# Editing a minibinder against a YbaB/EbfC family protein

The target was a YbaB/EbfC family DNA-binding protein from Buchananella hordeovulneris, and the binder was a helical protein of 71 residues.

Target: MNTDPFESLRAATSAHIAAWAEQAQEKARRDQELAARIQTLSAQVSSPCGQVHVTTNANGIPTNLQLEDEALRLAPAELAALILRTIQQAGVQVGQRVKELVTEAWGEEHPDARRTSAAVDAFLAGPTPQPEPTKPSGPRRPWDGPQVLRPRERRNHV

Starting binder: SYEARIRRIERLLALMRRKGIPEEEIAAVQAVYDYLTAPGQQEPEFREIIEASEDLQELDRAVSRLYRLLA

Modelled complex:
Amino acid sequence: MNTDPFESLRAATSAHIAAWAEQAQEKARRDQELAARIQTLSAQVSSPCGQVHVTTNANGIPTNLQLEDEALRLAPAELAALILRTIQQAGVQVGQRVKELVTEAWGEEHPDARRTSAAVDAFLAGPTPQPEPTKPSGPRRPWDGPQVLRPRERRNHV
Amino acid sequence: SYEARIRRIERLLALMRRKGIPEEEIAAVQAVYDYLTAPGQQEPEFREIIEASEDLQELDRAVSRLYRLLA
């Protein structure tokens, strides 16, 4: 039977909608693959004199901290400040790498690239820890430091 | 708007089912609905950029055309 014009136009319109859906799902798959690549990023940064080494994951959270014997000769306040600065430097490096990947993959104007870049910028400028207590939300705050880097956790093993 | 688009697609799905349209054509429209209503697609920033997309405007025209053909 020859398909009547109504059925032909209906089927063509349905096929157009199906093609749109297929293209949208393929784009979502590619975006998911990029997100997975980003999640595997890490950075390792050393302090200028090589006394402190920090590794962070893709979210800028420290996953490893190594102290050389020379670091333990610093006063506790000096060592704590050096560790925090080194953590911040590792976070900056990872954050910049994330921005490079999303810009390369999606283009600067892509909604997910812009959302990711904004989140990185917010983290680097004054990260908000977990869902937080009301007090720490002041106008501008430095990074509060990861939960895993408390001064007492590094025992005096010199 | 995002919500108006979703409602139009829901109405189209209901009309297609009432008219006995072949299931594979209904599944195509259902796939669009599932994509647009997925959890990640509901964030306000994402929805605003999607609303401006030329690809989405073509979808709106195709949805409207199919509805008029069946109504």

In the starting model, binder helices 2 and 4 lay along the target helix running from F6 past A24. That helix offered the nonpolar side chains of L9, I17 and W20, along with the charge of R10. Binder helix 3 reached the target's P111 and R115.

All structures, and all gains or losses in binding, were computed rather than measured. Each round edited the binder and compared it with the reference, the best design up to that point.

## Round 1: L59I

Binder L59, in helix 4, rested against the target's W20. The predicted verdict on L59I was strongly detrimental.

The variant had no reliable pose. Isoleucine matches leucine in size but branches next to the backbone, which may have fitted poorly in this helix beside the tryptophan ring.

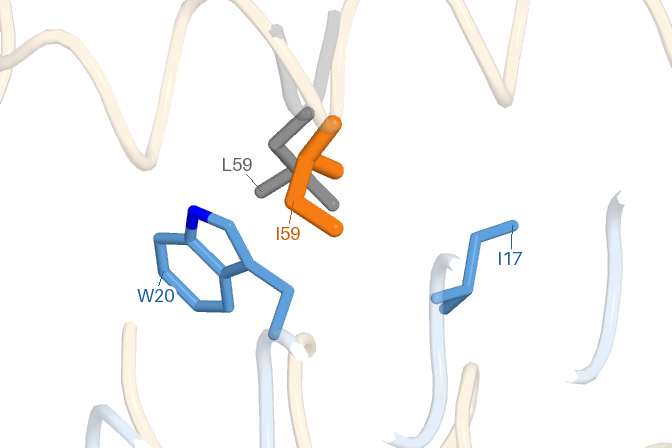
L59I near target I17 and W20, overlaid on the reference pose, with the old side chain gray, the new one orange and target residues blue. The close-ups each come from a single predicted structure, whose polar contacts are dashed; the text counts only contacts that most of the models share.

## Round 2: E25Y + V32Y + D55S

In binder helix 2, E25 formed a salt bridge with target R10 and a hydrogen bond with S14, while V32 met target W20 and A21. Binder D55 had a backbone hydrogen bond with W20. Against the reference, these edits were predicted to leave a far poorer binder.

No trustworthy complex emerged. Losing the salt bridge or crowding position 32 with a ring could each have hurt, but the effects could not be separated.

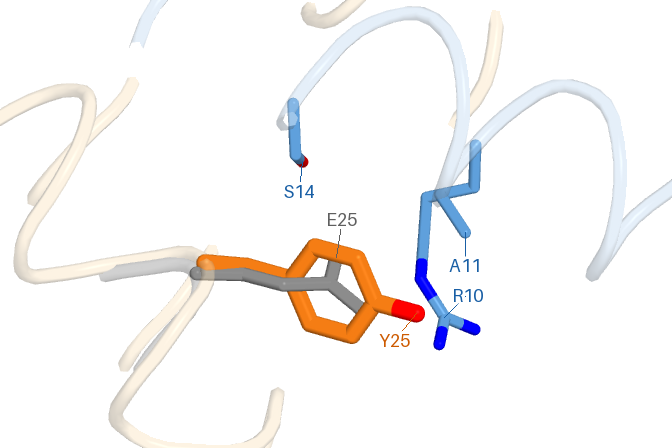
E25Y near target R10, A11 and S14, overlaid on the reference pose.

## Round 3: E25P + E45A + L69F

Besides E25, this round changed binder E45, which touched target R115, and L69, which lay against target F6 and L9. The combination likely made the binder much looser.

Its placement on the target was uncertain. Proline removes the charge at position 25 and can disturb a helix, although either companion edit might have contributed.

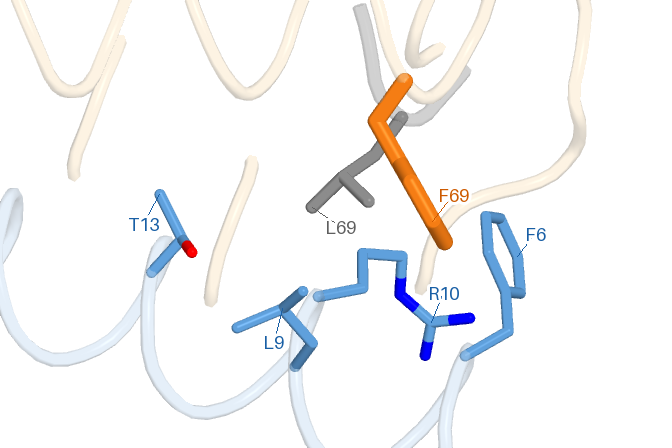
L69F near target F6, L9, R10 and T13, overlaid on the reference pose.

## Round 4: E25Y + E45W + I49L

The edit to binder E25 came with two in helix 3, where E45 and I49 touched target R115 and P111, respectively. The prediction flagged the set as probably far looser than the reference.

Again, no dependable pose was found. All three combinations lacking E25 had fared badly, suggesting that its pairing with target R10 mattered, though it was never changed alone.

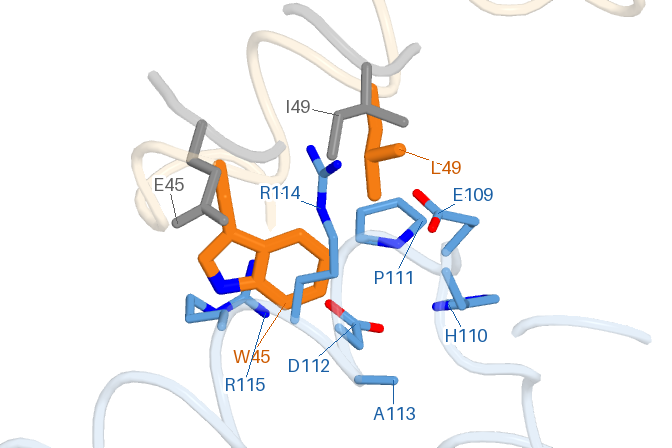
E45W + I49L near target residues E109 through R115, overlaid on the reference pose.

## Round 5: Q57R + R65T

Both sites lay in binder helix 4, where Q57 had no lasting target contact and R65 leaned on target T13. The computed verdict was beneficial, and the pair entered the reference.

The binder shifted, and its V32 left target A21. T65 still touched T13, while R57 found no steady partner. These contacts did not explain the gain or assign it to either edit.

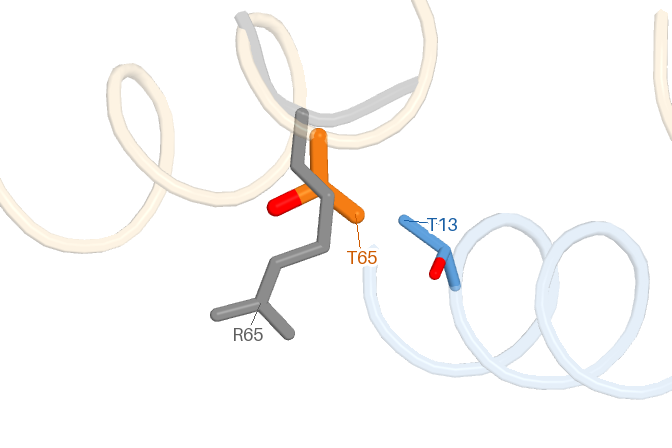
R65T beside target T13, with the earlier binder overlaid on the new pose.

## Round 6: E45L

Binder E45, in helix 3, by now had no consistent contact with the target. Against the reference, E45L was predicted to give a better binder, and it was carried forward.

The pose moved again, and L45 nestled against target V98, V120 and F123. Leucine probably suited this hydrophobic patch because it could be buried without the cost of stripping water from a charge. Binder Y35 traded target A24 for K27, A28 and a hydrogen bond to D31, while binder V29 and L56 lost their contacts with I17 and W20.

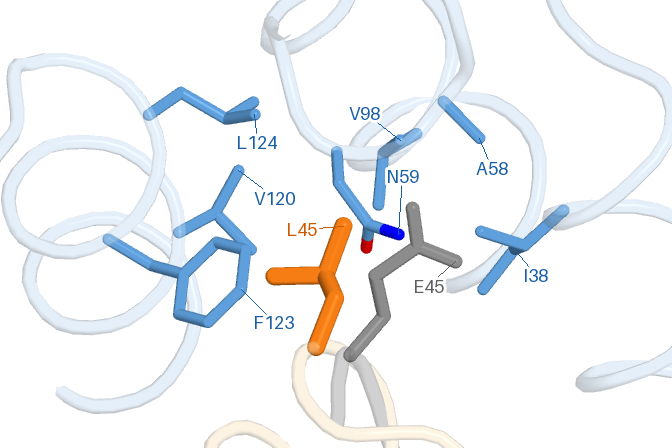
E45L among target residues including V98, V120 and F123, with the earlier binder overlaid on the new pose.

## Round 7: L45Y + I49Y + L59I

Binder L45 occupied its new patch, I49 sat among target V102, W106, T116 and V120, and L59 touched target I17 and W20. These edits likely made the binder much looser than the reference.

In a shifted pose, Y45 only grazed target R115 and Y49 only grazed D112, while I59 kept W20. The tyrosines may have been too bulky or polar for the hydrophobic surface. However, L59I had already fared badly alone and could have shared the blame.

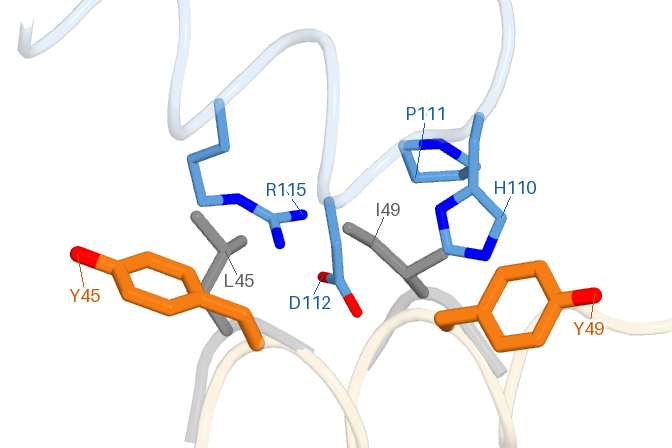
L45Y + I49Y near target H110, P111, D112 and R115, with the earlier binder overlaid on the new pose.

## Round 8: D55K

Binder D55, in helix 4, hydrogen-bonded to target W20 and formed a salt bridge with K27. D55K was flagged as probably indistinguishable from the reference in predicted binding, and it was not kept.

K55 lost the salt bridge but made a backbone hydrogen bond with W20 and another hydrogen bond with target Q23. Tolerance of a reversed charge suggested that the bridge was dispensable or readily compensated.

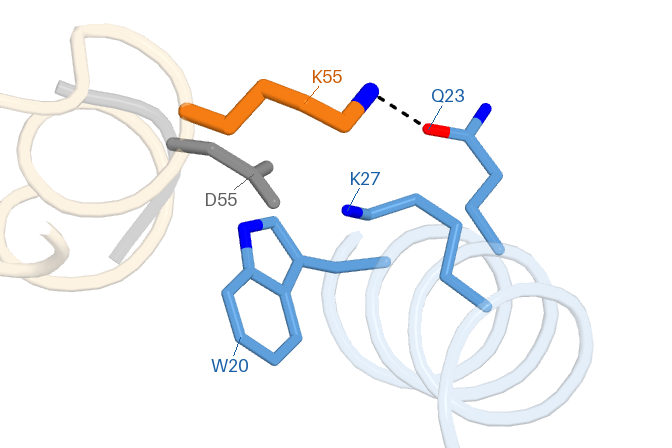
D55K beside target W20, Q23 and K27.

## Round 9: A38E

Binder A38, in the loop after helix 2, sat against target Q32. The predicted verdict on A38E was detrimental.

E38 hydrogen-bonded to Q32, and binder L56 regained target W20, so the contacts alone did not explain the decline. Possibly the new bond failed to repay the cost of partly desolvating a carboxylate.

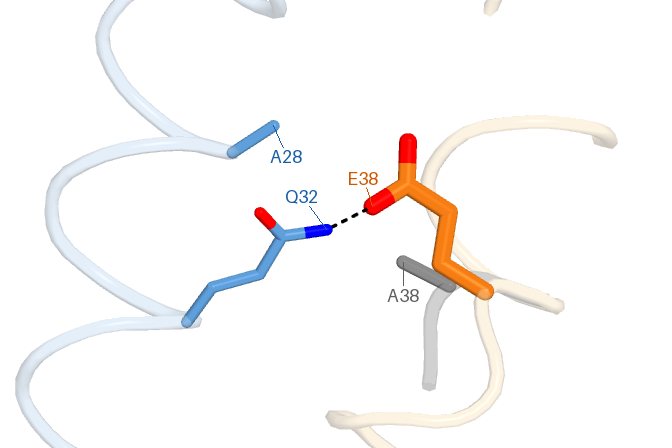
A38E beside target A28 and Q32.

## Round 10: E54D

Binder E54, at the start of helix 4, had a backbone hydrogen bond with target D112. E54D was predicted to leave binding essentially unchanged, so the reference stood.

The shorter acid preserved that bond and formed a salt bridge with target R115, but also brought its negative charge close to D112. Attraction and repulsion may have cancelled.

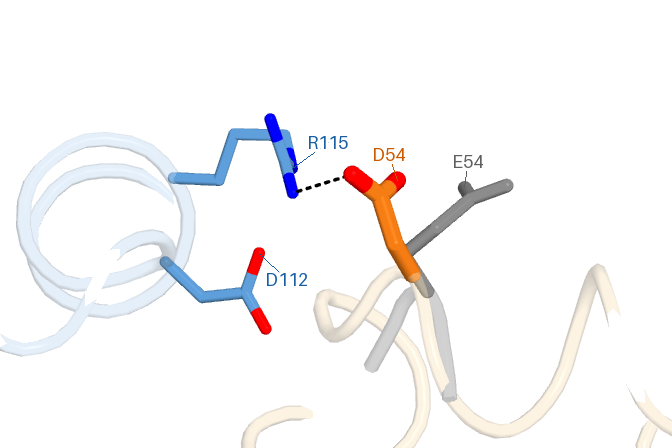
E54D beside target D112 and R115.

## Round 11: E25D + Y35W

Binder E25 now only brushed target R10. Farther along helix 2, Y35 lay against target W20, K27 and A28 and hydrogen-bonded to D31. The two edits likely made the binder far looser.

D25 bonded to target S14 and touched I17. W35 contacted A28 and D31 but lost the hydrogen bond, along with W20 and K27. Elsewhere, binder A28, A62 and T65 lost contacts along the same target helix. The larger ring may have unseated the binder, although E25D could also have contributed.

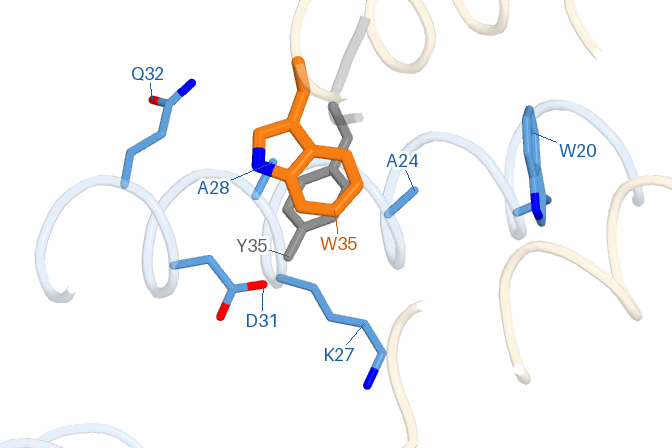
Y35W among target W20, A24, K27, A28, D31 and Q32.

## Round 12: F46M

Binder F46, in helix 3, pressed against target D31, L34 and A35. The prediction flagged F46M as probably tighter, and the variant became the reference.

M46 kept the same partners. Binder E43 gained a hydrogen bond to target Q39, while binder I49 and L66 lost T116 and I17, respectively. Flexible methionine may have followed the surface more comfortably than a rigid ring.

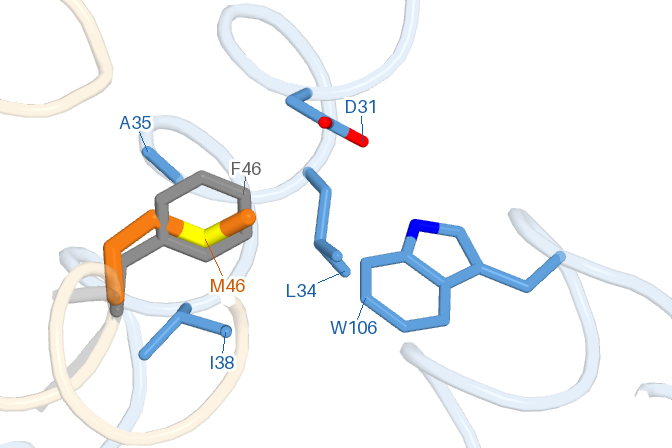
F46M among target D31, L34, A35, I38 and W106.

## Round 13: Y35V

Binder Y35 still spanned target W20, K27 and A28 and bonded to D31. The computed verdict on Y35V was strongly detrimental.

V35 reached only target A24 and A28, and the bond between binder E43 and target Q39 also disappeared. This single edit isolated the importance of position 35. Both valine and tryptophan had lost W20, K27 and the D31 hydrogen bond, suggesting that tyrosine's ring and hydroxyl together suited the site.

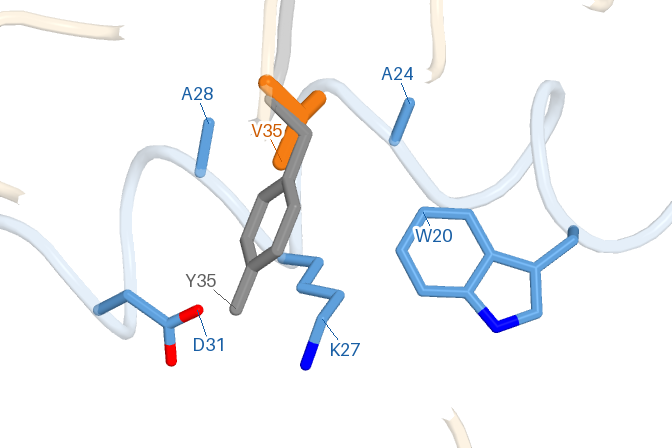
Y35V among target W20, A24, K27, A28 and D31.

## Round 14: I49D + R57Q

Binder I49 lay against target V102, W106 and V120, while R57 touched target R115 despite their like charges. Against the reference, the pair was predicted to give a much poorer binder.

The variant could not be placed with confidence. Forcing aspartate onto a hydrophobic surface was the likelier cause, though the return to glutamine at position 57 was not tested separately.

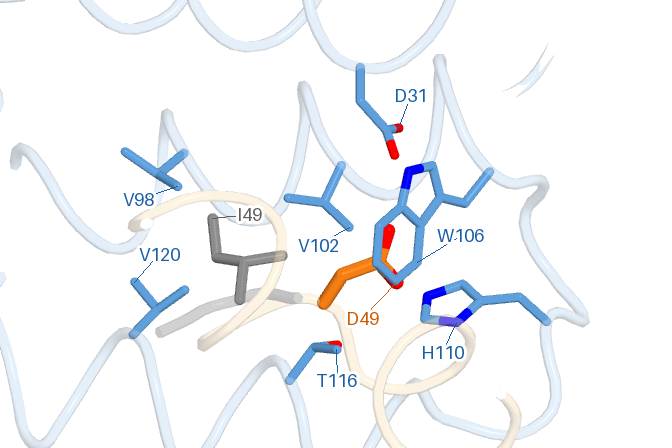
I49D near target residues including V102, W106 and V120, overlaid on the reference pose.

## Round 15: E51W + L59A + V63L

Binder E51, in helix 3, made only glancing contact with target R115. In helix 4, L59 touched target I17 and W20, and V63 scarcely reached I17. Together these edits likely made the binder tighter, and all three were kept.

W51 had no persistent target partner, A59 retained W20, and L63 packed against I17. Binder L56 and L66 regained W20 and I17, respectively, while D55 lost its salt bridge to target K27. Shrinking position 59 while lengthening 63 may have seated helix 4 better, but no edit could be credited alone. Since alanine was tolerated here, the earlier trouble with isoleucine plausibly reflected its branched shape.

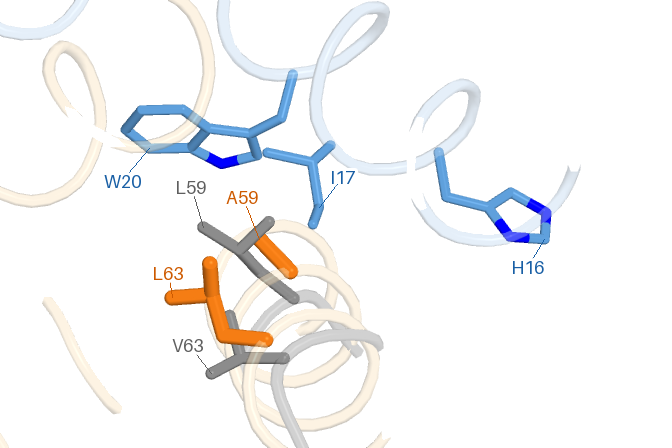
L59A + V63L beside target H16, I17 and W20.

## Round 16: P44F

Binder P44, at the start of helix 3, rested on target F123. P44F was flagged in the prediction as probably far looser than the reference.

F44 still touched F123. Binder D55 gained contacts with target W20, and Y35 lost its packing against D31, changes that hardly explained so large a drop. Proline may have helped fix the beginning of the helix.

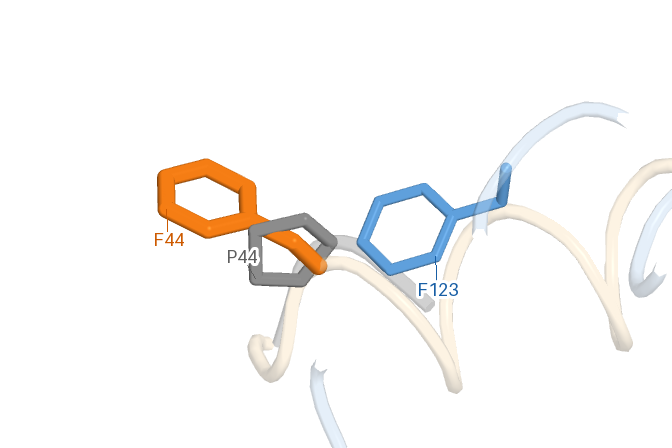
P44F beside target F123.

## What the target asked of a binder

The best design came from round 15 and carried E45L + F46M + E51W + Q57R + L59A + V63L + R65T. It was predicted to bind far better than the starting design, with a confidently modelled interface.

Final binder: SYEARIRRIERLLALMRRKGIPEEEIAAVQAVYDYLTAPGQQEPLMREIIWASEDLREADRALSTLYRLLA

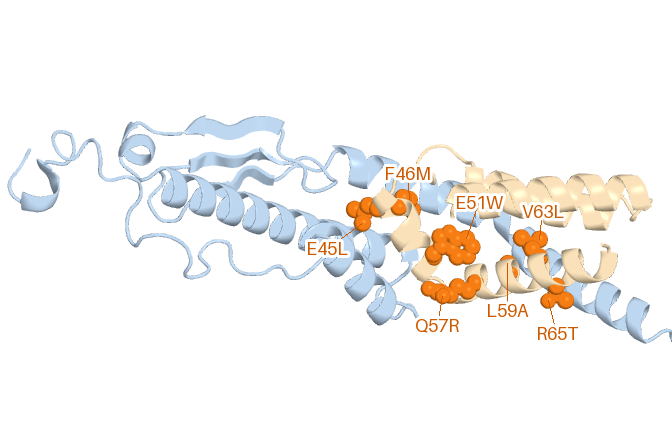
The final complex, with the target pale blue, the binder pale orange and side chains that differ from the start shown as orange spheres.

The predictions favored nonpolar, non-aromatic side chains at the core of binder helix 3's interface: leucine at 45 against target V98, V120 and F123, methionine at 46 against L34 and A35, and isoleucine at 49 against V102, W106 and V120. Designs with acids or tyrosines at 45 or 49 fared worse, although only the change from glutamate to leucine at 45 was isolated.

Along the target's first helix, the predictions favored binder Y35, which joined ring packing to a hydrogen bond with target D31. They also favored A59 with L63 over target W20 and I17, tested only alongside W51. Binder E25 paired with target R10 and S14 in the final model, and every combination replacing it did poorly.

Binder positions 54 and 55 tolerated the charged substitutions tried, without predicted benefit. The single edits to avoid were valine at 35, glutamate at 38, phenylalanine in place of P44 and isoleucine at 59. Overall, the predictions rewarded a well-fitted hydrophobic surface more than added hydrogen bonds or salt bridges.